Q: The target is ferrous iron transport protein A from Parasutterella: MAFQALRLTDLSADQKAIVAKVSSSDKNVIRQFRELGLQRGVSVIVLANNPGAPLLVAVGDGRIAVNRDIADLVKVVLSDK

The starting antibody Fv, numbered sequentially along its heavy (H:) and light (L:) chains, is: VH: QVQLVQSGAEVKKPGSSVKVSCKASGGTFIYAFISWVRQAPGQGLEWMGWIIIAYGLKNYAQKFQGRVIITADESSNTAYMELNSLKSEDTAVYYCAKEQVIESSSGDYYVYDGLDIWGQGTMVTVSS VL: DIVLTQTPLSLPVSLGDQASISCRSSQSSPPSHVFTHLHWYLQKPGQSPKLLIYKISNRLSGVPDRFSGSGSGTDFTLKISRVEAEDLGVYFCSQMDVLGPATFGAGTKLELK

Co-folded model of the target and the binder:
Amino acid sequence: MAFQALRLTDLSADQKAIVAKVSSSDKNVIRQFRELGLQRGVSVIVLANNPGAPLLVAVGDGRIAVNRDIADLVKVVLSDK
Amino acid sequence: QVQLVQSGAEVKKPGSSVKVSCKASGGTFIYAFISWVRQAPGQGLEWMGWIIIAYGLKNYAQKFQGRVIITADESSNTAYMELNSLKSEDTAVYYCAKEQVIESSSGDYYVYDGLDIWGQGTMVTVSS
Amino acid sequence: DIVLTQTPLSLPVSLGDQASISCRSSQSSPPSHVFTHLHWYLQKPGQSPKLLIYKISNRLSGVPDRFSGSGSGTDFTLKISRVEAEDLGVYFCSQMDVLGPATFGAGTKLELK
């Protein structure tokens, strides 16, 4: 039974996940993701994953649109809940 | 500066429908949430639903589910709200409003926070 | 659905007074919510609502610094340090749940004594 981390950009619309980590050692990037709430243990829902557009994501009770290059840095684990 | 300009006032009979338009000028906002909010005379604000044009997503308040249809035309930068089966209690000013889109300093993400631009309102009167 | 309870519903003041308006959210959120999207609007007579403060405490550009917002959890406050005539009108708090409906408080009418 294997537990697999996915990139946030790998999720389809309406998929729910838990943030596992942010793949960056840049302190400024880490701080920005923390301010967004994209930190380990936080629930996220992909609202839309349309080609050519930023990823539309629900984080907590907020909505953000994240450029795909940055969203690729967020690793997640799908949530049954 | 972006402006939202709504269609003119309407007088309607019970059981009919109304369709209010909301045209953005001074910029495009296809990546923003456009909400519809109404206000009955002397009353507070009541959210009806939102649309985000670029993603083709909508959400309606439960109270209006089945009576409200929110649409948009990307080419004309215009959103629409249609309310069917009108009743006298639907007499109100109907507003469209755009949610603020805050770009990060790096340009890597955008946060949606609050309705920063409002249309002038459209009075809809439902009377027999 | 989120319910926002504003108090008071009417707030009579004299010009120059400090005013304080409360908004309580029915949404039970963890204490560390970084992204509570609670906003404050002012509607002056005959006008559309205008956003004053977004995300609890952030003033929109052009809003005077006599306006301040604060709060956490379920309890939020808008303060006006010295009320001016242009501040009169109805104040609404608002919270939008990305997965559910937006809601507005019933409003607080700031008016002269």
């Amino acid at each position: 039974m294997a537990f697999q981390a996915l990139r946030l950009t790998d999720l389809s619309a309406d998929q729910k996940a838990i943030v596992a980590k942010v793949s960056s050692s840049d302190k400024n990037v880490i701080r920005q993701f923390r301010e967004l709430g994209l930190q380990r243990g936080v629930s996220v829902i992909v609202l839309a994953n349309n080609p050519g557009a930023p990823l539309l994501v629900a984080v907590g009770d907020g909505r953000i649109a994240v450029n795909r290059d940055i969203a690729d840095l967020v690793k997640v684990v799908l949530s049954d809940k | 500066q972006v402006q939202l300009v709504q269609s003119g006032a309407e007088v309607k009979k019970p059981g009919s429908s109304v369709k209010v338009s909301c045209k953005a000028s001074g910029g495009t906002f296809i990546y923003a949430f456009i909400s519809w909010v109404r206000q009955a005379p002397g009353q507070g604000l009541e959210w009806m639903g939102w649309i985000i044009i670029a993603y083709g997503l909508k959400n309606y308040a439960q109270k209006f589910q089945g009576r409200v249809i929110i649409t948009a035309d990307e080419s004309s930068n215009t959103a629409y709200m249609e309310l069917n089966s009108l009743k006298s209690e639907d007499t109100a000013v109907y507003y469209c409003a755009k949610e603020q889109v805050i770009e990060s300093s790096s340009g890597d993400y955008y946060v949606y926070d609050g309705l920063d631009i409002w249309g002038q309102g459209t009075m809809v009167t439902v009377s027999s | 659905d989120i319910v926002l309870t504003q108090t008071p519903l009417s707030l009579p003041v004299s010009l120059g007074d400090q005013a304080s308006i409360s908004c309580r959210s029915s949404q039970s959120s963890p204490p560390s919510h970084v992204f509570t999207h609670l906003h404050w609007y002012l509607q002056k007579p005959g006008q559309s609502p205008k956003l004053l403060i977004y995300k609890i405490s952030n003033r929109l550009s052009g809003v005077p610094d006599r306006f301040s917002g604060s709060g956490s959890g379920t309890d939020f406050t808008l303060k006006i340090s010295r009320v001016e005539a242009e501040d009169l009108g109805v104040y609404f708090c608002s919270q939008m749940d990305v997965l559910g409906p937006a809601t507005f408080g019933a409003g607080t009418k700031l008016e002269l004594k």

A: Every structure and outcome here comes from computational prediction rather than measurement.

Q: Would isoleucine in place of L:Phe35, with glutamine in place of L:Val98, mature affinity?

A: Yes, predicted affinity improves, making this the current lead. In CDR-L3, valine lay against target Ala58, Asp61 and Gly62; glutamine reaches Ile45, Ala58 and Gly60, hydrogen-bonding to Gly60's backbone as valine's side chain cannot. L:Ile35, like the phenylalanine, only grazes the target. Neither substitution can be credited alone.

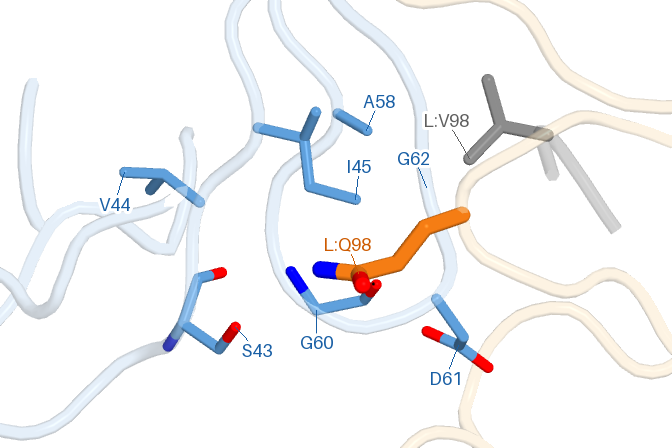
Glutamine (orange) in place of L:Val98 (gray), with target Ile45, Ala58 and Gly60 (blue). These views use one predicted model apiece and draw its polar contacts as dashes; the text counts only contacts that most of the models share.

Q: With methionine in place of H:Phe33 and glutamine in place of H:Glu99, binding stays about equal. True or false?

A: False; predicted binding is far worse. Methionine keeps phenylalanine's contact with target Arg63 but loses Leu56. Neutral glutamine gives up glutamate's salt bridge to Arg63, plausibly part of the cost.

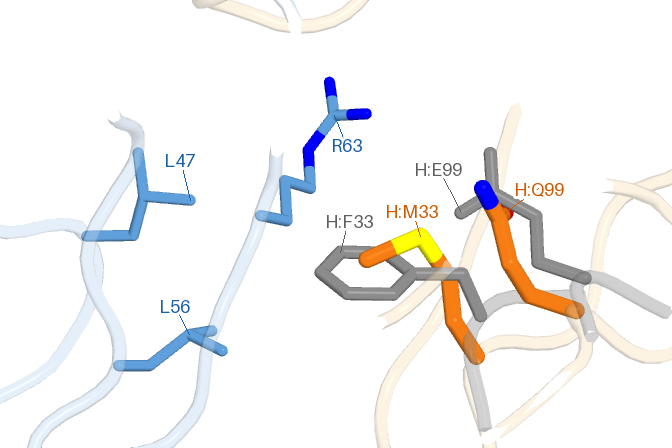
Methionine in place of H:Phe33 and glutamine in place of H:Glu99, with target Leu56 and Arg63.

Q: How does asparagine in place of H:Asp108 alter the interaction?

A: The modelled interaction is diminished. This CDR-H3 aspartate paired backbones with target Asn67 and touched Ile70. Asparagine hydrogen-bonds to Asn67 and meets Leu36 and Val66, but the pose shifts, pulling H:Phe33 off Leu56 and H:Leu57 off Leu47. Those losses may outweigh the gains.

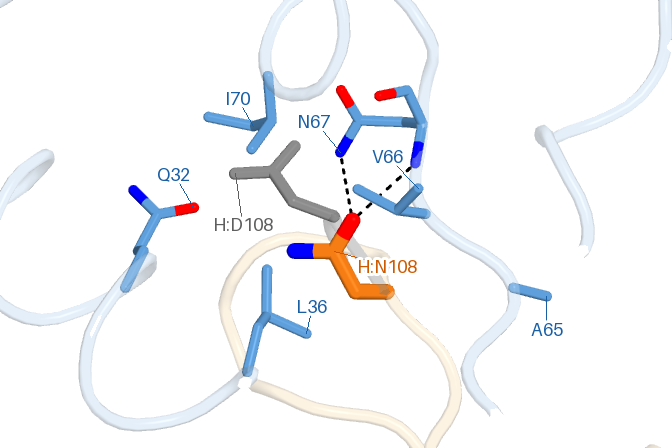
Asparagine in place of H:Asp108, with target Leu36, Val66, Asn67 and Ile70.

Q: Is binding lost with glycine in place of H:Ser106 plus asparagine in place of H:Asp108?

A: No, the prediction is a gain, and both enter the current lead. Serine only brushed target Gln32; glycine's backbone hydrogen-bonds to Asn67. The pose shifts again, with asparagine now also bonding to Gln32, and H:Ser104 and H:Ser105 to Glu35. Since asparagine alone fared worse, glycine's flexibility may let the loop settle around it.

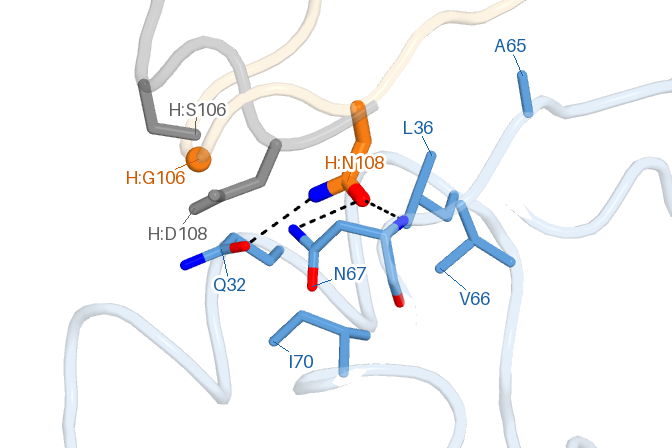
Glycine in place of H:Ser106 and asparagine in place of H:Asp108, with target Gln32 and Asn67.

Q: Will lysine in place of H:Tyr31 engage the target more strongly?

A: No, less strongly in the model. The CDR-H1 tyrosine rests on target Pro54 and Ala65, while lysine finds no lasting contact. This nonpolar patch probably suits a ring better than a flexible, charged chain.

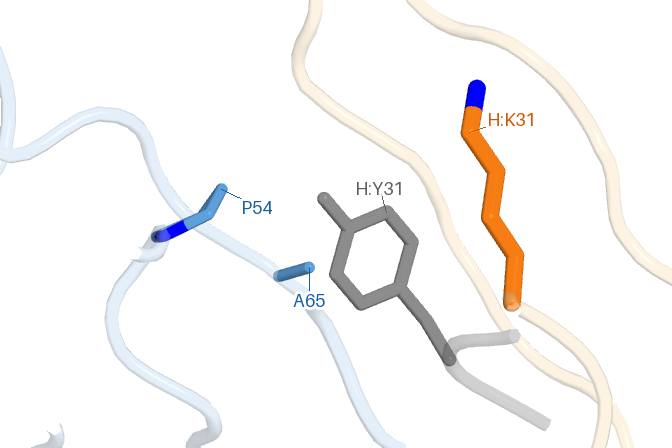
Lysine in place of H:Tyr31, with target Pro54 and Ala65.

Q: Is binding better after asparagine in place of L:Thr36 and arginine in place of L:Pro101?

A: No, it is predicted to be far worse. Neither original residue holds the target, nor does arginine, and asparagine merely skims target Asp61. L:Leu99 leaves target Leu47, so losing proline's rigidity may disturb CDR-L3.

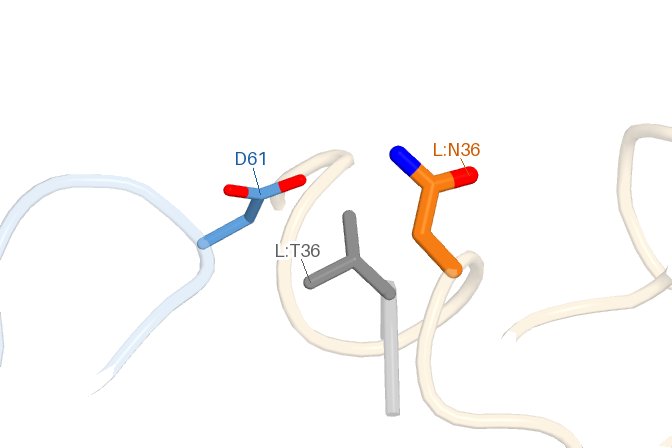
Asparagine in place of L:Thr36, with target Asp61.

Q: Would tyrosine in place of H:Gly107 count as affinity-maturing?

A: No, it erodes predicted affinity. Glycine lightly touched target Asn67; tyrosine gains no stable partner. The pose moves, and H:Ser105 loses its hydrogen bonding to target Glu35. The loop may need glycine's backbone freedom here.

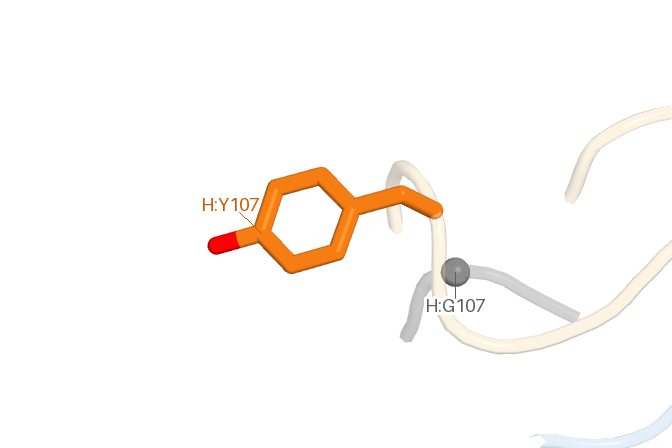
Tyrosine in place of H:Gly107, with no target residue near enough to draw.

Q: The current lead binds about equally with isoleucine in place of H:Val111. True or false?

A: False; the variant is predicted to bind better and becomes the current lead. Both residues lie against target Arg63 and hydrogen-bond with it backbone to backbone. The contacts don't explain the gain, though the extra carbon may fill space more snugly.

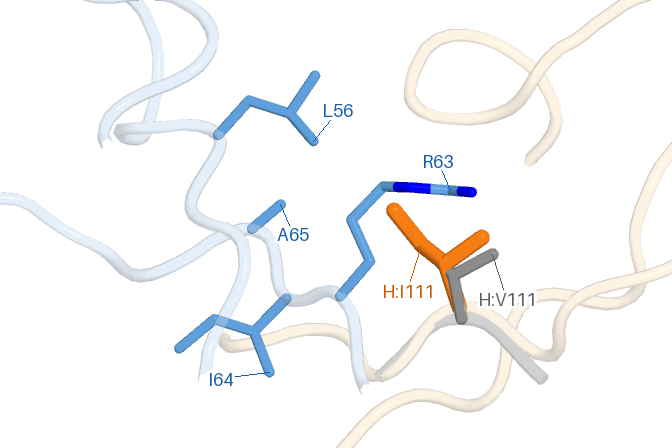
Isoleucine in place of H:Val111, with target Leu56, Arg63 and Ala65.

Q: What does arginine in place of L:Pro101, by itself, do to the interaction?

A: It diminishes the computed interaction. Neither residue contacts the target steadily, yet L:Leu99 again leaves target Leu47, and H:Tyr31 leaves Ala65. That supports an indirect role for proline in shaping the loop.

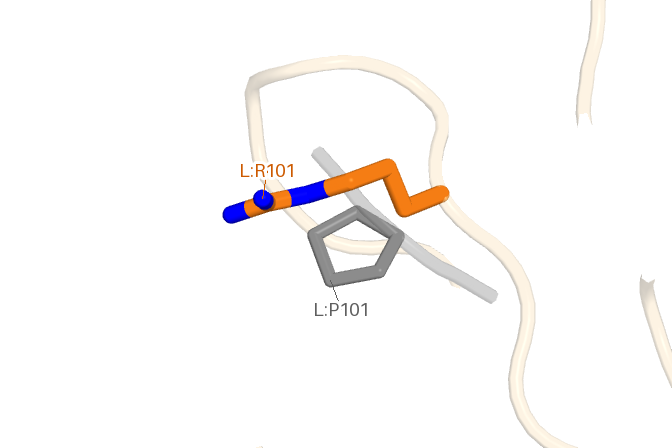
Arginine in place of L:Pro101, with the old binder overlaid on the new pose and no target residue near enough to draw.

Q: Is binding lost with threonine in place of H:Lys58 and tyrosine in place of L:Leu99?

A: No, predicted binding is preserved, and the current lead stays. H:58 has no regular target partner either way, and tyrosine takes over leucine's nonpolar contact with target Leu47.

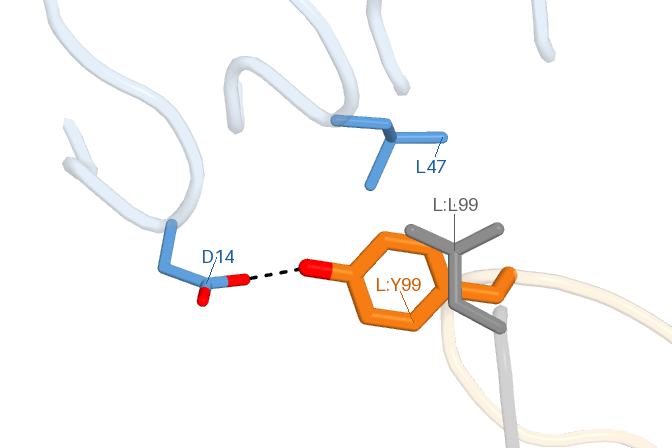
Tyrosine in place of L:Leu99, with target Asp14 and Leu47.

Q: Will isoleucine in place of H:Ala54, with valine in place of H:Ile111, strengthen engagement?

A: No, modelled engagement weakens. In CDR-H2, alanine brushed target Asn50 and Ala53, while isoleucine presses on Ala53. Valine keeps the Arg63 contacts, but it undoes an earlier gain, so H:Ile54 need not be the cause.

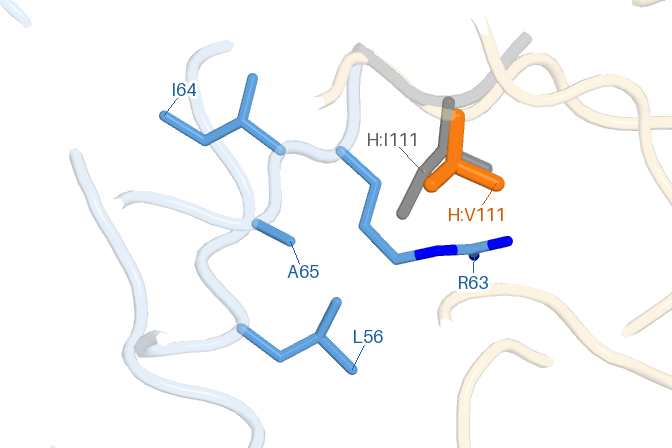
Valine in place of H:Ile111, with target Leu56, Arg63 and Ala65.

Q: Is binding better after tyrosine in place of L:Leu99 alone?

A: Not better; the prediction is essentially unchanged. Tyrosine keeps the contact with target Leu47 and adds a hydrogen bond to Asp14, which may only replace bonds to water.

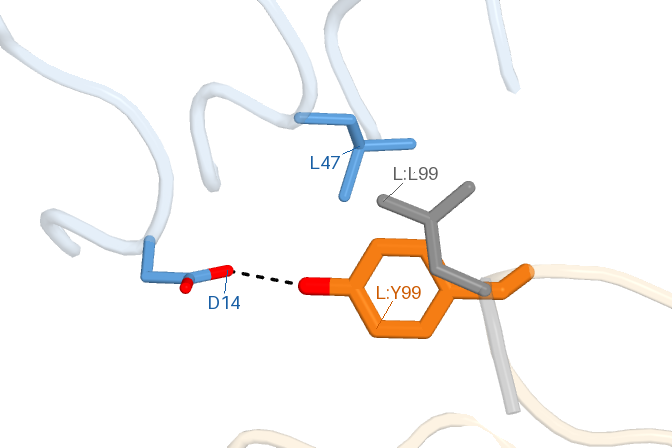
Tyrosine in place of L:Leu99, with target Asp14 and Leu47.

Q: Would asparagine in place of L:Val34, alongside tyrosine in place of L:Leu99, mature affinity?

A: No, predicted affinity stays flat. Neither residue at L:34, in CDR-L1, settles on the target. Tyrosine again covers target Leu47, this time without bonding to Asp14.

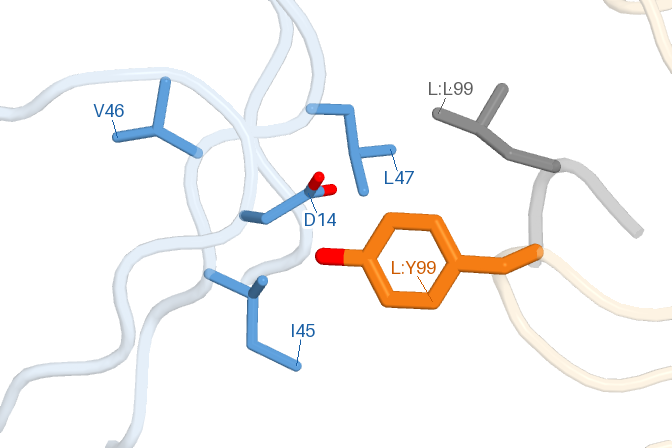
Tyrosine in place of L:Leu99, with target Asp14, Ile45 and Leu47.

Q: Histidine in place of H:Tyr55 and tryptophan in place of H:Tyr109 leave binding about equal. True or false?

A: False; computed binding is far worse. H:Tyr55 spans target Ala48, Asn50, Ala53 and Leu56 and hydrogen-bonds to Pro54's backbone; the smaller histidine retains only Ala48 and Asn50. Tryptophan still touches Ala65 but loses tyrosine's backbone pairing with it. Salt bridges from H:Asp113 to target Arg63 and L:Lys55 to target Asp61 also disappear. Either substitution could be responsible.

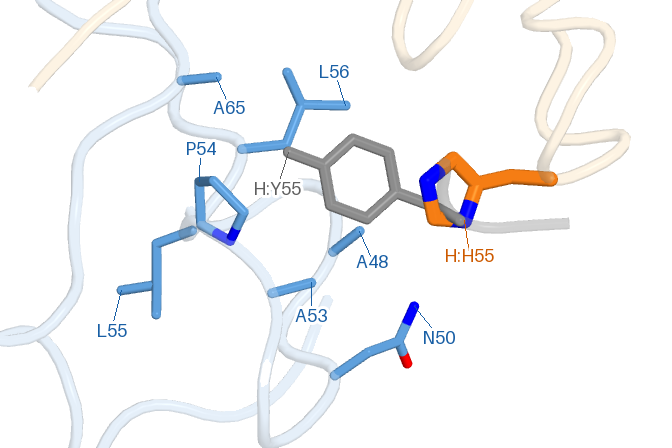
Histidine in place of H:Tyr55, with target Ala48, Asn50, Pro54 and Leu56.

Q: How does lysine in place of H:Leu57 affect the interaction?

A: It leaves the predicted interaction about the same. Leucine grazed target Leu47 and Ala48; lysine forms a salt bridge with Asp14 and hydrogen-bonds to Leu47's backbone. The cost of shedding water may cancel those gains.

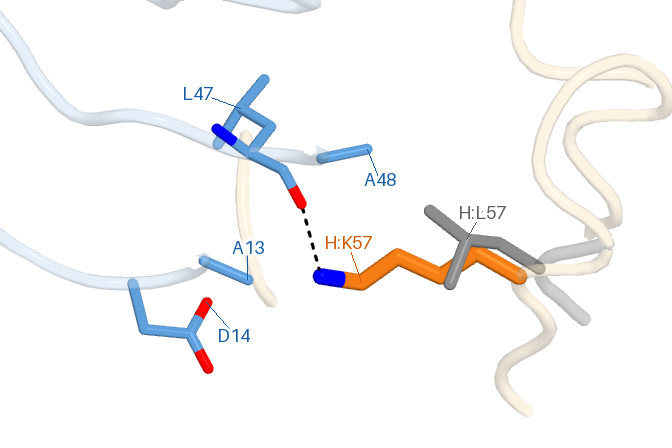
Lysine in place of H:Leu57, with target Asp14, Leu47 and Ala48.

Q: Is binding lost with tryptophan in place of H:Tyr55?

A: No, the model preserves it, without improvement. Tryptophan keeps target Ala48, Asn50, Leu56 and the bond to Pro54's backbone. It gives up Ala53 and the Asn50 hydrogen bond but covers Pro54 and Ala65. Either large ring with a hydrogen-bond donor seems to suit.

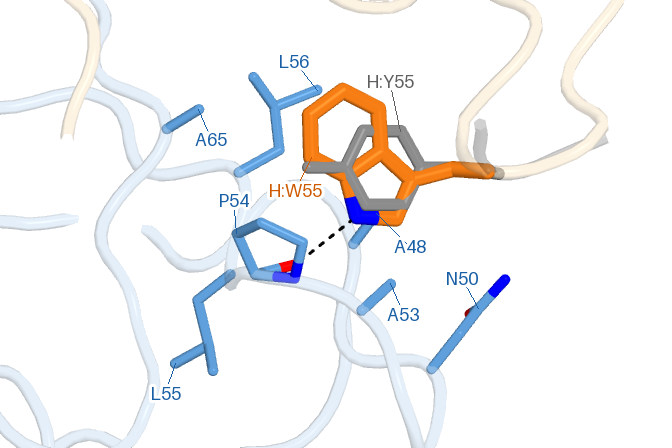
Tryptophan in place of H:Tyr55, with target Asn50, Pro54, Leu56 and Ala65.

Q: Will tryptophan in place of H:Asn108 and aspartate in place of L:Lys55 engage the target more strongly?

A: No, far less strongly by prediction. Tryptophan keeps only target Leu36, dropping the hydrogen bonds to Gln32 and Asn67, while H:Ser105 and H:Gly106 lose theirs too. In CDR-L2, aspartate abandons lysine's salt bridge to target Asp61 and may repel it. Their separate costs are unknown.

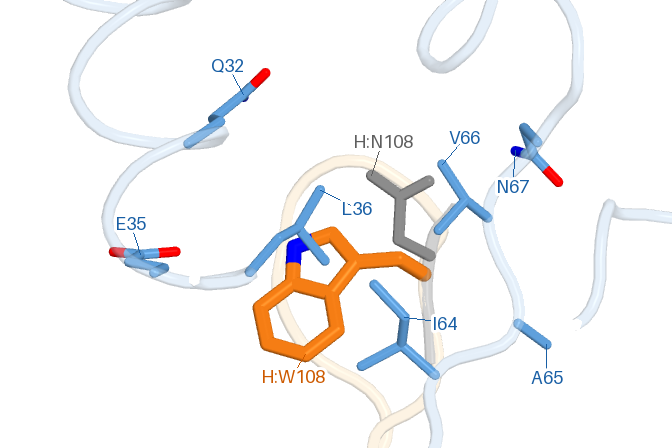
Tryptophan in place of H:Asn108, with target Gln32, Leu36 and Asn67.

Q: Which design is best overall?

A: The current lead, carrying L:Ile35, L:Gln98, H:Gly106, H:Asn108 and H:Ile111. It is predicted to bind far better than the start, with a confidently modelled interface, although L:Gln98's early contacts do not persist.

Its sequence is: VH: QVQLVQSGAEVKKPGSSVKVSCKASGGTFIYAFISWVRQAPGQGLEWMGWIIIAYGLKNYAQKFQGRVIITADESSNTAYMELNSLKSEDTAVYYCAKEQVIESSGGNYYIYDGLDIWGQGTMVTVSS VL: DIVLTQTPLSLPVSLGDQASISCRSSQSSPPSHVITHLHWYLQKPGQSPKLLIYKISNRLSGVPDRFSGSGSGTDFTLKISRVEAEDLGVYFCSQMDQLGPATFGAGTKLELK

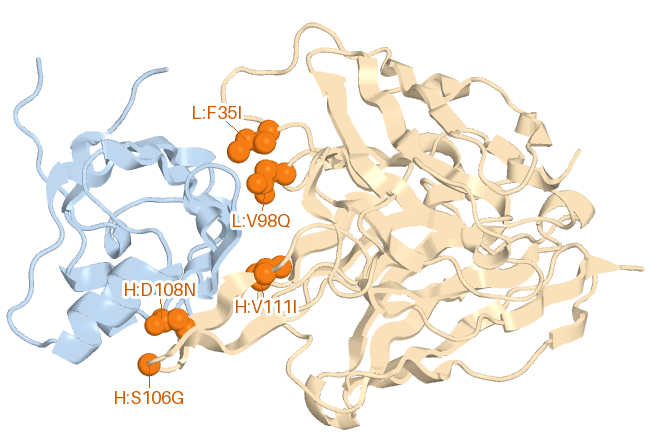
The final complex, with the target pale blue, the binder pale orange and the substituted side chains as orange spheres.

Q: What does this target want from a binder?

A: The predictions favor a CDR-H3 that pairs backbones with the target's Arg63–Ala65 strand through H:Tyr109 and H:Ile111, with isoleucine preferred over valine. They favor glycines at H:106 and H:107, alongside H:Asn108 bonding to target Gln32 and Asn67, and small polar H:Ser104 and H:Ser105 facing target Glu35. The best model matches charges, with H:Glu99 and H:Asp113 at target Arg63 and L:Lys55 at target Asp61. The target surface around Pro54 suits large aromatics at H:31 and H:55, and target Leu47 accepts leucine or tyrosine at L:99.

They disfavor lysine at H:31, tyrosine at H:107, arginine in place of L:Pro101, and asparagine at H:108 without H:Gly106. Designs that broke the salt bridges fared much worse, though always with paired substitutions, and new bonds to target Asp14 brought no predicted benefit.